Researcher: The target is a bacterial SRPBCC domain-containing protein, possibly just one domain of it: MRELETEIHINARPETVWSILTDFSSYPDWNPFISKISGLVEVGETLEVCVSPPGGKELVFKPTVLVAAENSELRWIGRFLTSAIFEGEHVFTIIPNGDGCFLTQNEQFKGVLVPLMWNSLTTSTRAGFEQMNRALKARAEKRARSSSVE

The starting design is a 70-residue minibinder: DDDERREEREEVEDEARQVEFFIEILEEELEQMDDGDEGDRKAKEKAREIIRILKKYLAKLLEILAAFDQ

Co-folded model of the target and the binder:
Amino acid sequence: MRELETEIHINARPETVWSILTDFSSYPDWNPFISKISGLVEVGETLEVCVSPPGGKELVFKPTVLVAAENSELRWIGRFLTSAIFEGEHVFTIIPNGDGCFLTQNEQFKGVLVPLMWNSLTTSTRAGFEQMNRALKARAEKRARSSSVE
Amino acid sequence: DDDERREEREEVEDEARQVEFFIEILEEELEQMDDGDEGDRKAKEKAREIIRILKKYLAKLLEILAAFDQ
Repeated sequence: MRELETEIHINARPETVWSILTDFSSYPDWNPFISKISGLVEVGETLEVCVSPPGGKELVFKPTVLVAAENSELRWIGRFLTSAIFEGEHVFTIIPNGDGCFLTQNEQFKGVLVPLMWNSLTTSTRAGFEQMNRALKARAEKRARSSSVE
Repeated sequence: DDDERREEREEVEDEARQVEFFIEILEEELEQMDDGDEGDRKAKEKAREIIRILKKYLAKLLEILAAFDQ
């Protein structure tokens, strides 16, 4: 099994991070990696996810939601052609830590294409996850600061 | 009807873009592999075979798209 994982600390409540993560209509405003996402955040639903790496081609995935645990975990699974060829399972995990939280992004890859594409997958995908992590952190912390001023 | 035909065409177009994306990634990986290393040589042969199959599939998808445009 081949796997990527990133982690970032966010100075905002898990609820704030979750609200941003699941507000799909706002993704074009803040997310440099997932330029558009649509669908219902419910187990069994199929989403449409547009990944737009800088200077690269847009790729559309249609994953199925496996877990939508409020304030804790959003998990989906997608494939190219069949699971035997290429499959990716993506997990956002929000772990409370004091007044803030840790956000992890994990992707598990399976299929015959994965070893053949591993260098490209690890390079571009990790960079994209880290860009998204930083953007999500910035948006969540800005929202938290605005709420504390009241 | 025209909306159903348009939706069917979009699905084929989306799949063709996915196939093109994976072909491009595989071709980039192939260019970085060293012929002198036995492990890379076997991986190159496998990648070439998969690229060939995907290109045949892509050609079929493009024929279907051309039929929609007539």

What does the site look like?

Modeller: Every structure and outcome here is computed, and none is measured. The target offers a hydrophobic surface made of L59 and F86 on strands, F80 and L81 on a loop, and the helical residues L113, L116 and M117. Its polar N119, S120 and K57 lie at the edges.

The binder's first helix makes most of the contacts. Its F22 lies against target F80, F86, L113 and M117, while its Q18 hydrogen-bonds to the backbone of target V60 and its E29 to the target's N119 and S120. The second helix adds K46, I50 and L54. Each step is compared with the parent, the best design up to that point.

Researcher: What happens with E15D+L54K?

Modeller: It ranks far worse, and no reliable bound structure emerges. In the parent, binder E15 only grazes target L81, while L54 on the second helix rests against target F80. Putting a charged lysine beside that aromatic ring is a plausible cause, though the two replacements cannot be separated.

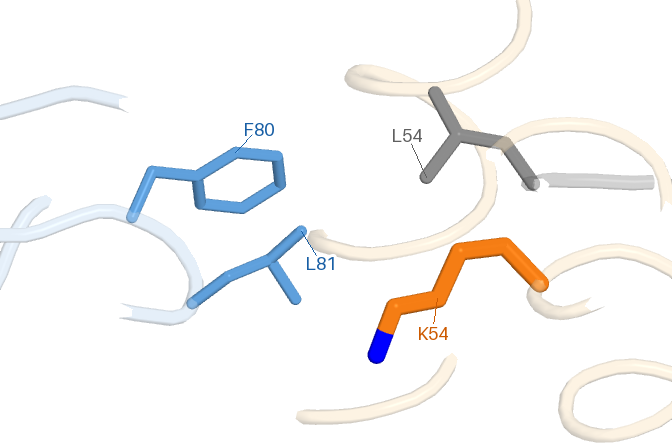
Binder replacement L54K near target F80 and L81, with the old side chain in gray, the new one in orange and target residues in blue. Here and below, any dashes link polar atoms that lie close in one sampled model; a bond that most other predictions lack is treated as absent in the text.

Researcher: And F22W?

Modeller: This is expected to be a weaker binder, and its placement on the target is uncertain. Binder F22 sits amid target F80, F86, L113 and M117. Tryptophan is also aromatic, but its larger ring system may not fit that space.

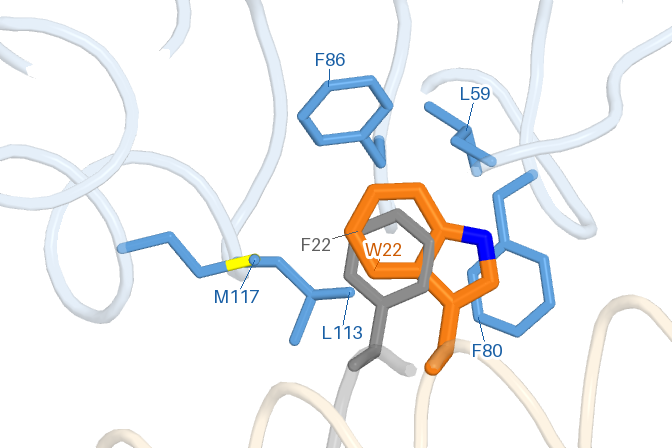
F22W among target L59, F80, F86, L113 and M117.

Researcher: How does L26V fare?

Modeller: It is predicted to be tolerated. On the first helix, valine reaches target L116 just as leucine does, so a smaller hydrophobic side chain seems sufficient. Binder A47 also takes over from K46 against that residue. With no gain, the parent stays.

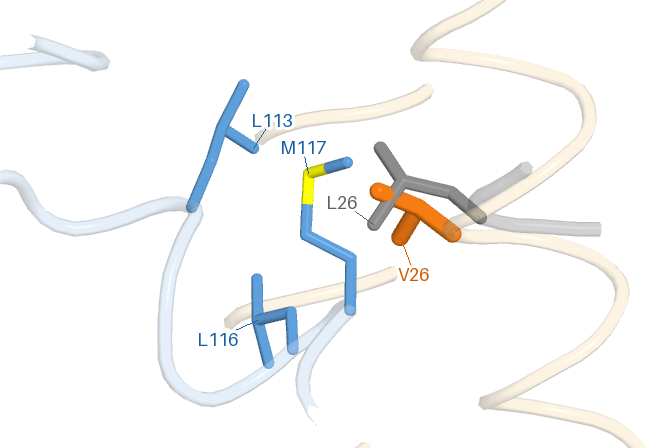
L26V beside target L113, L116 and M117.

Researcher: What about F22I+E29S+K46F?

Modeller: That combination ranks lower. Binder I22 keeps target F80 and M117 but loses F86 and L113, and binder L54 comes away from F80. Serine at 29 still hydrogen-bonds to target S120 and finds the backbone of L116, but gives up N119. Binder F46 meets L116, as the lysine does. Thinner hydrophobic packing may be the cost, but no single replacement can be blamed.

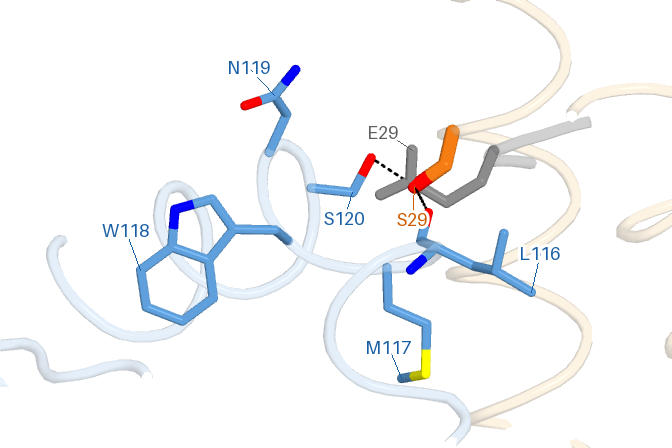
E29S beside target L116, M117, W118, N119 and S120.

Researcher: Does E24N change anything?

Modeller: It ranks about level with the parent. Binder E24, on the first helix, forms a salt bridge with target K57, and the neutral asparagine has no lasting partner. That ion pair appears to contribute little, as is common where water competes for the charges.

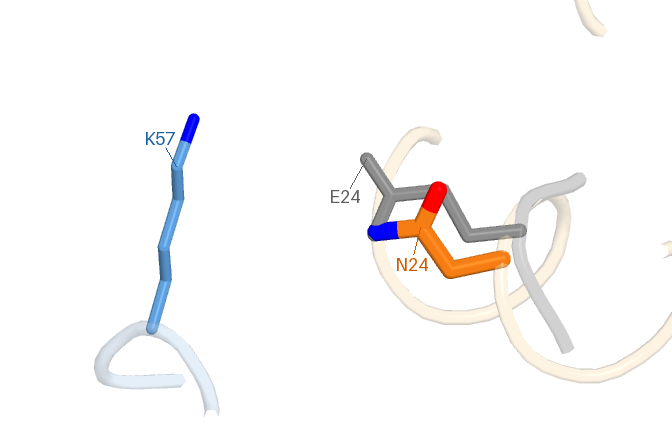
E24N near target K57.

Researcher: What does Y57H do?

Modeller: It comes out even in the prediction. Position 57 of the binder's second helix only brushes target L81 with either ring, so there is probably little to lose.

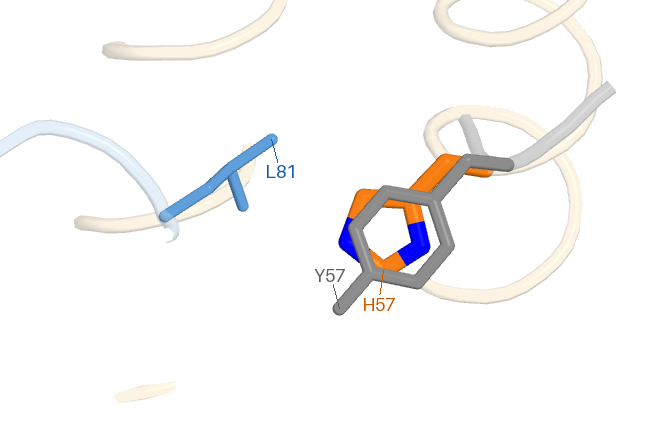
Y57H near target L81.

Researcher: And M33V?

Modeller: This too is predicted to be tolerated. Binder M33, in the loop between the helices, makes a glancing contact with target L116, and the shorter valine makes no consistent one. The starting design remains the parent.

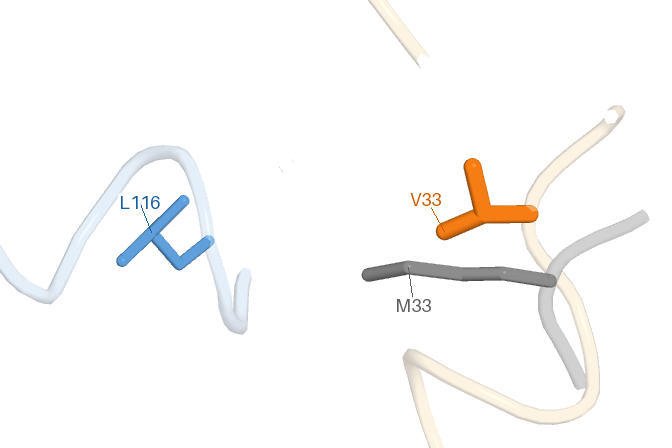
M33V near target L116.

Researcher: How about E15Y+F21M+F22E?

Modeller: It is expected to be a much weaker binder, with no dependable docked arrangement. Besides changing the peripheral E15, it removes binder F21 from target L59 and puts a carboxylate where F22 meets the hydrophobic cluster. Burying a charge there is likely costly, although this step does not isolate it.

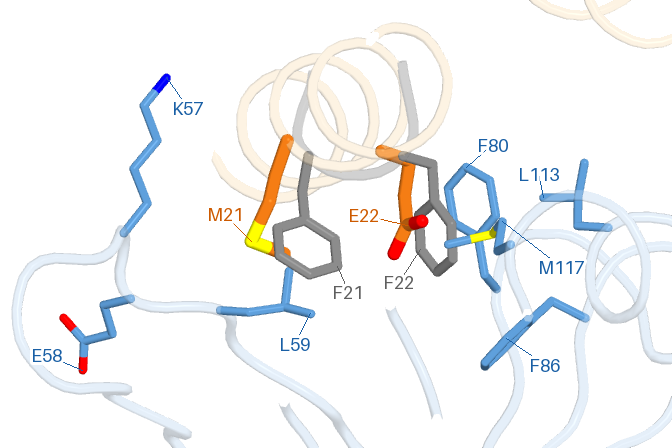
F22E and F21M, laid onto the parent's pose, with target K57, E58, L59, F80, F86, L113 and M117.

Researcher: What comes of R17D+I25L?

Modeller: The pair comes out ahead in the prediction and becomes the parent. Both are on the first helix. Binder R17 has no stable partner, whereas aspartate lies against target K57 and forms a salt bridge with it. Binder I25 touches only target M117, but leucine, which branches farther from the backbone, also reaches S120 and L121. Binder E29 gains a hydrogen bond to target N119 as well. Better charge matching, broader packing or both could account for the gain.

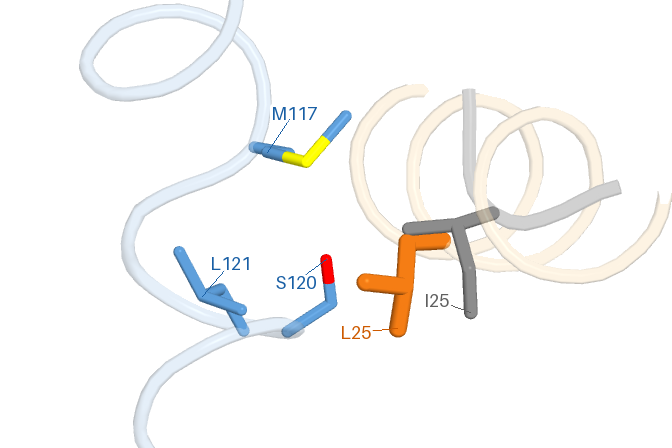
I25L beside target M117, S120 and L121.

Researcher: From there, what does F21L+E29Q give?

Modeller: It ranks far lower. Binder L21 still touches target L59. Binder Q29 keeps the hydrogen bonds to the backbone of target N119 and S120, but loses those to their side chains. These changes look modest for so large a drop. Losing the aromatic ring, the negative charge or both may matter more than the contacts reveal.

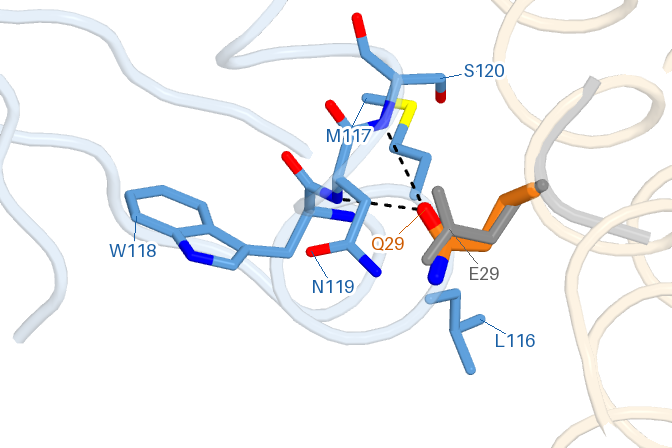
E29Q beside target L116, M117, W118, N119 and S120.

Researcher: And E29D by itself?

Modeller: It is predicted to be advantageous, and it is carried forward. The aspartate gives up target L116 and the bond to the side chain of N119, but now hydrogen-bonds to the backbone of W118 as well as that of N119 and S120, and keeps the S120 side chain. A shorter carboxylate probably sits better against this run of backbone NH groups. Binder E28 also gains a bond to target S120, and binder D14 is no longer close to the like-charged target E48.

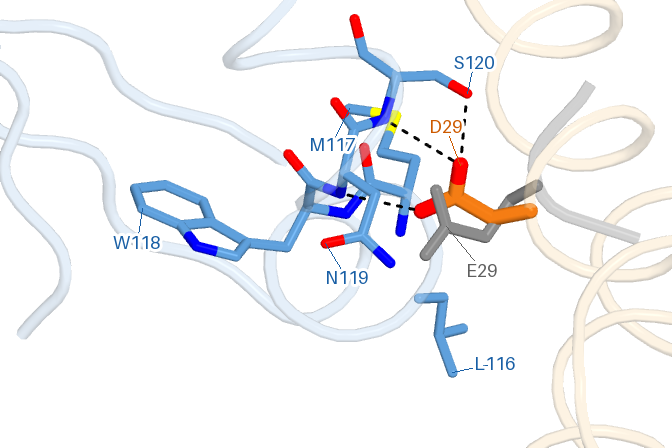
E29D beside target L116, M117, W118, N119 and S120.

Researcher: What is the result of E15M+F21R+Y57K?

Modeller: It comes out far behind in the prediction, and the binder cannot be placed with confidence. In the parent, its E15 and Y57 only skim target L81, while F21 lies against target P53 and L59. That makes the arginine the natural suspect, though all three change together.

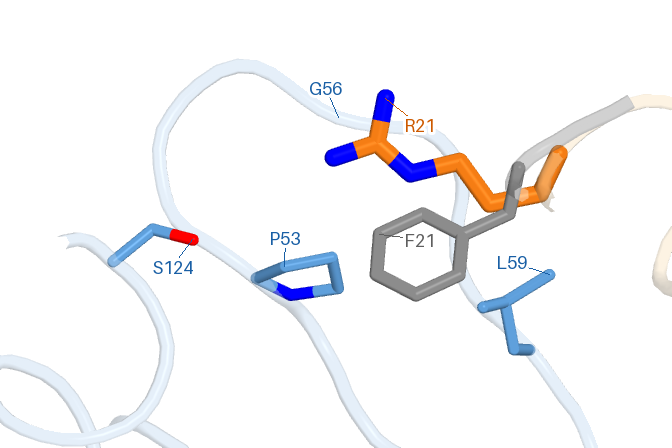
F21R with target P53, G56, L59 and S124.

Researcher: What about F21R alone?

Modeller: It is predicted to be severely damaging, so this replacement is enough for a large drop. Arginine keeps target L59 but loses P53. Farther along the helix, binder L25 leaves target L121, E28 loses its bond to S120, and D29 loses its bond to the W118 backbone. The phenyl ring seems to suit this nonpolar spot and to help seat the rest of the helix.

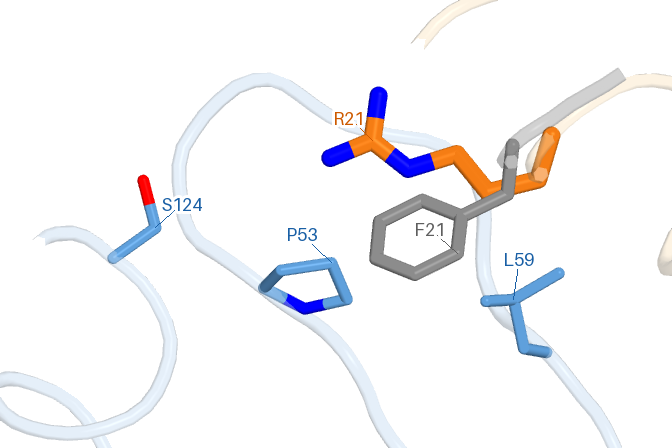
F21R with target P53, L59 and S124.

Researcher: How does L25Y+K46Y+Y57W do?

Modeller: It ranks worse. Binder Y25 keeps the leucine's partners and adds a hydrogen bond to target S124, Y46 stays on target L116, and W57 drifts off L81. Binder F21 gains target M117, but Q18 loses target F61 and E28 loses its bond to S120. The bulkier rings may shift the binder, although the contacts give no clear explanation.

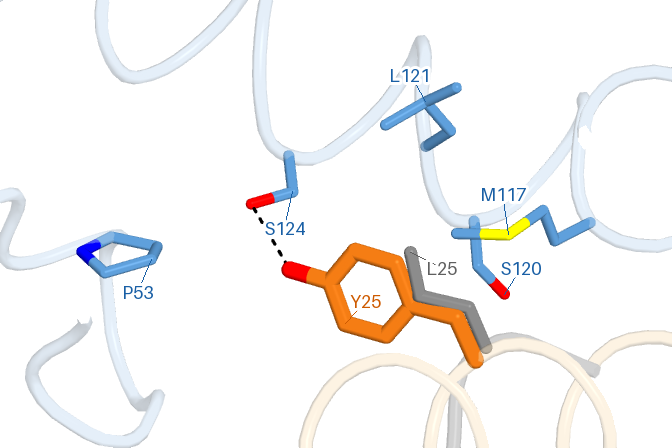
L25Y with target P53, M117, S120, L121 and S124.

Researcher: And E15P+L25Q+Y57F?

Modeller: This is expected to be a far weaker binder. Its Q25 retains only target M117, and D29 loses its packing against N119 and its bond to the W118 backbone. Binder E28 loses S120 too. New contacts from binder F57 to target L81 and from Q32 to N119 do not compensate. Proline at 15 touches nothing steadily and may distort the first helix, while glutamine is a polar substitute for leucine. Either could be responsible.

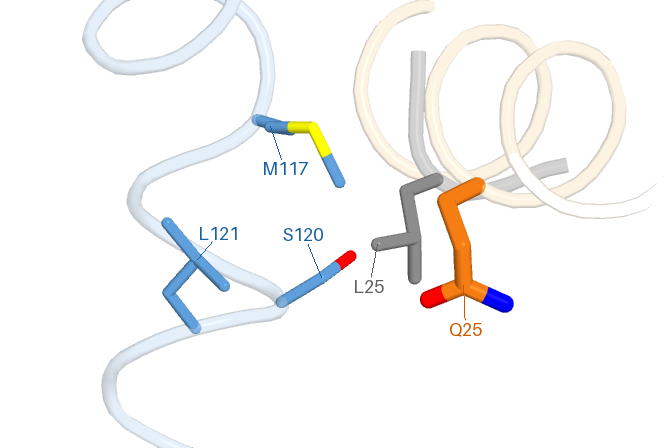
L25Q beside target M117, S120 and L121.

Researcher: What does E28K do?

Modeller: It ranks about the same. The lysine only grazes target S120, where the glutamate makes a hydrogen bond, and binder I50 slips off target L113. Since even a charge reversal is tolerated, that bond from the first helix seems dispensable.

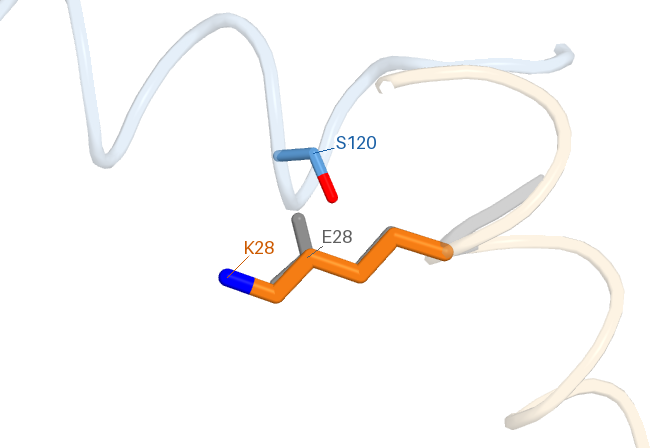
E28K near target S120.

Researcher: How about E27Q+A47Q?

Modeller: The prediction is essentially unchanged, so the parent stays. Binder position 27 has no regular contact either way. On the second helix, Q47 hydrogen-bonds to the backbone of target L116, which alanine hardly reaches, but binder K46 loses L116 and I50 loses L113. The gain and losses may cancel.

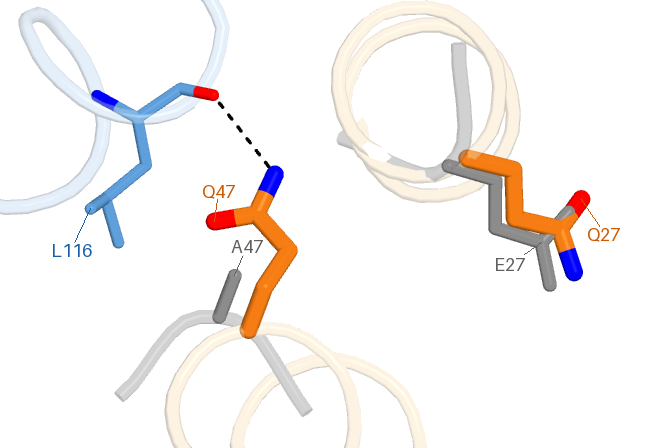
A47Q and E27Q, with target L116.

Researcher: What happens with E10K+V19T+A43M?

Modeller: It ranks higher and is kept. Binder E10 has no steady partner, whereas lysine forms a salt bridge with target E48, although binder D14 is again near that acid. Threonine at 19, similar in shape to valine, stays against target F80. On the second helix, methionine at 43 packs against target L116, which alanine scarcely touches. Binder M33 joins it there as K46 withdraws. The ion pair and the extra hydrophobic cover are both plausible contributors, but neither is isolated.

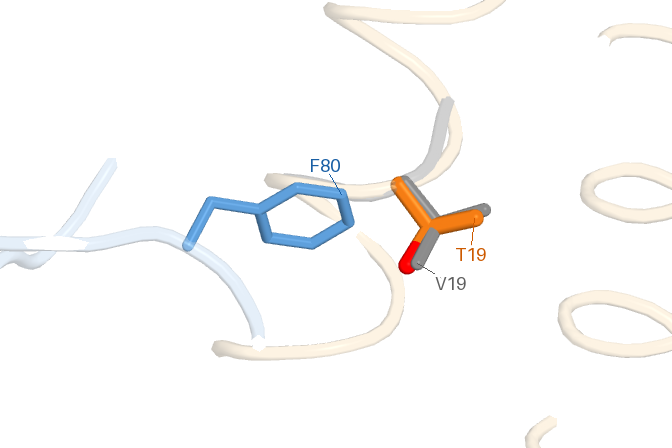
V19T beside target F80.

Researcher: Which design is best overall?

Modeller: The one from that step, which combines E10K+R17D+V19T+I25L+E29D+A43M. It ranks far better than the start, and its modelled interface is confident. Its sequence is: DDDERREERKEVEDEADQTEFFIELLEEDLEQMDDGDEGDRKMKEKAREIIRILKKYLAKLLEILAAFDQ

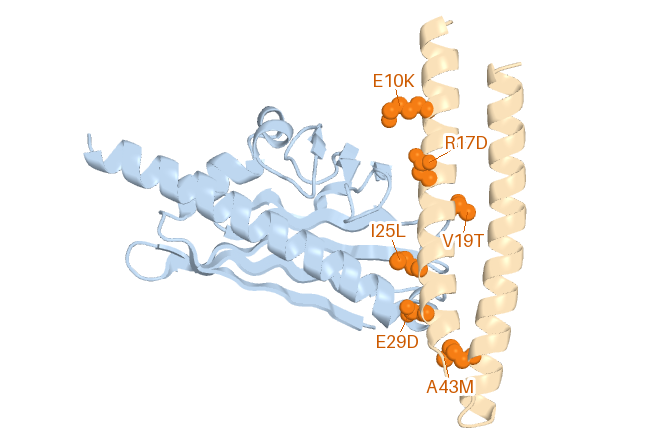
The final complex, with the target in pale blue, the binder in pale orange and the side chains that differ from the start as orange spheres.

Researcher: So what does this target want from a binder?

Modeller: The predictions favor a helix with phenylalanine at 21, against target P53 and L59, and at 22, among target F80, F86, L113 and M117. They favor a short acid at binder 29, where aspartate bonds to the target backbone from W118 to S120. Binder Q18 holds the backbone of target V60, though no step changes it.

With less certainty, because these arrive in combinations, they favor leucine at binder 25, methionine at 43 to cover target L116, and opposite charges facing target K57 and E48. Binder positions 24, 26, 27, 28, 33, 47 and 57 accept at least one alternative with little predicted effect.

They disfavor arginine at binder 21 and tryptophan at 22. Charges at 22 or 54, glutamine at 25 or 29, and proline at 15 occur only in combinations that rank far lower, so they are best treated with caution.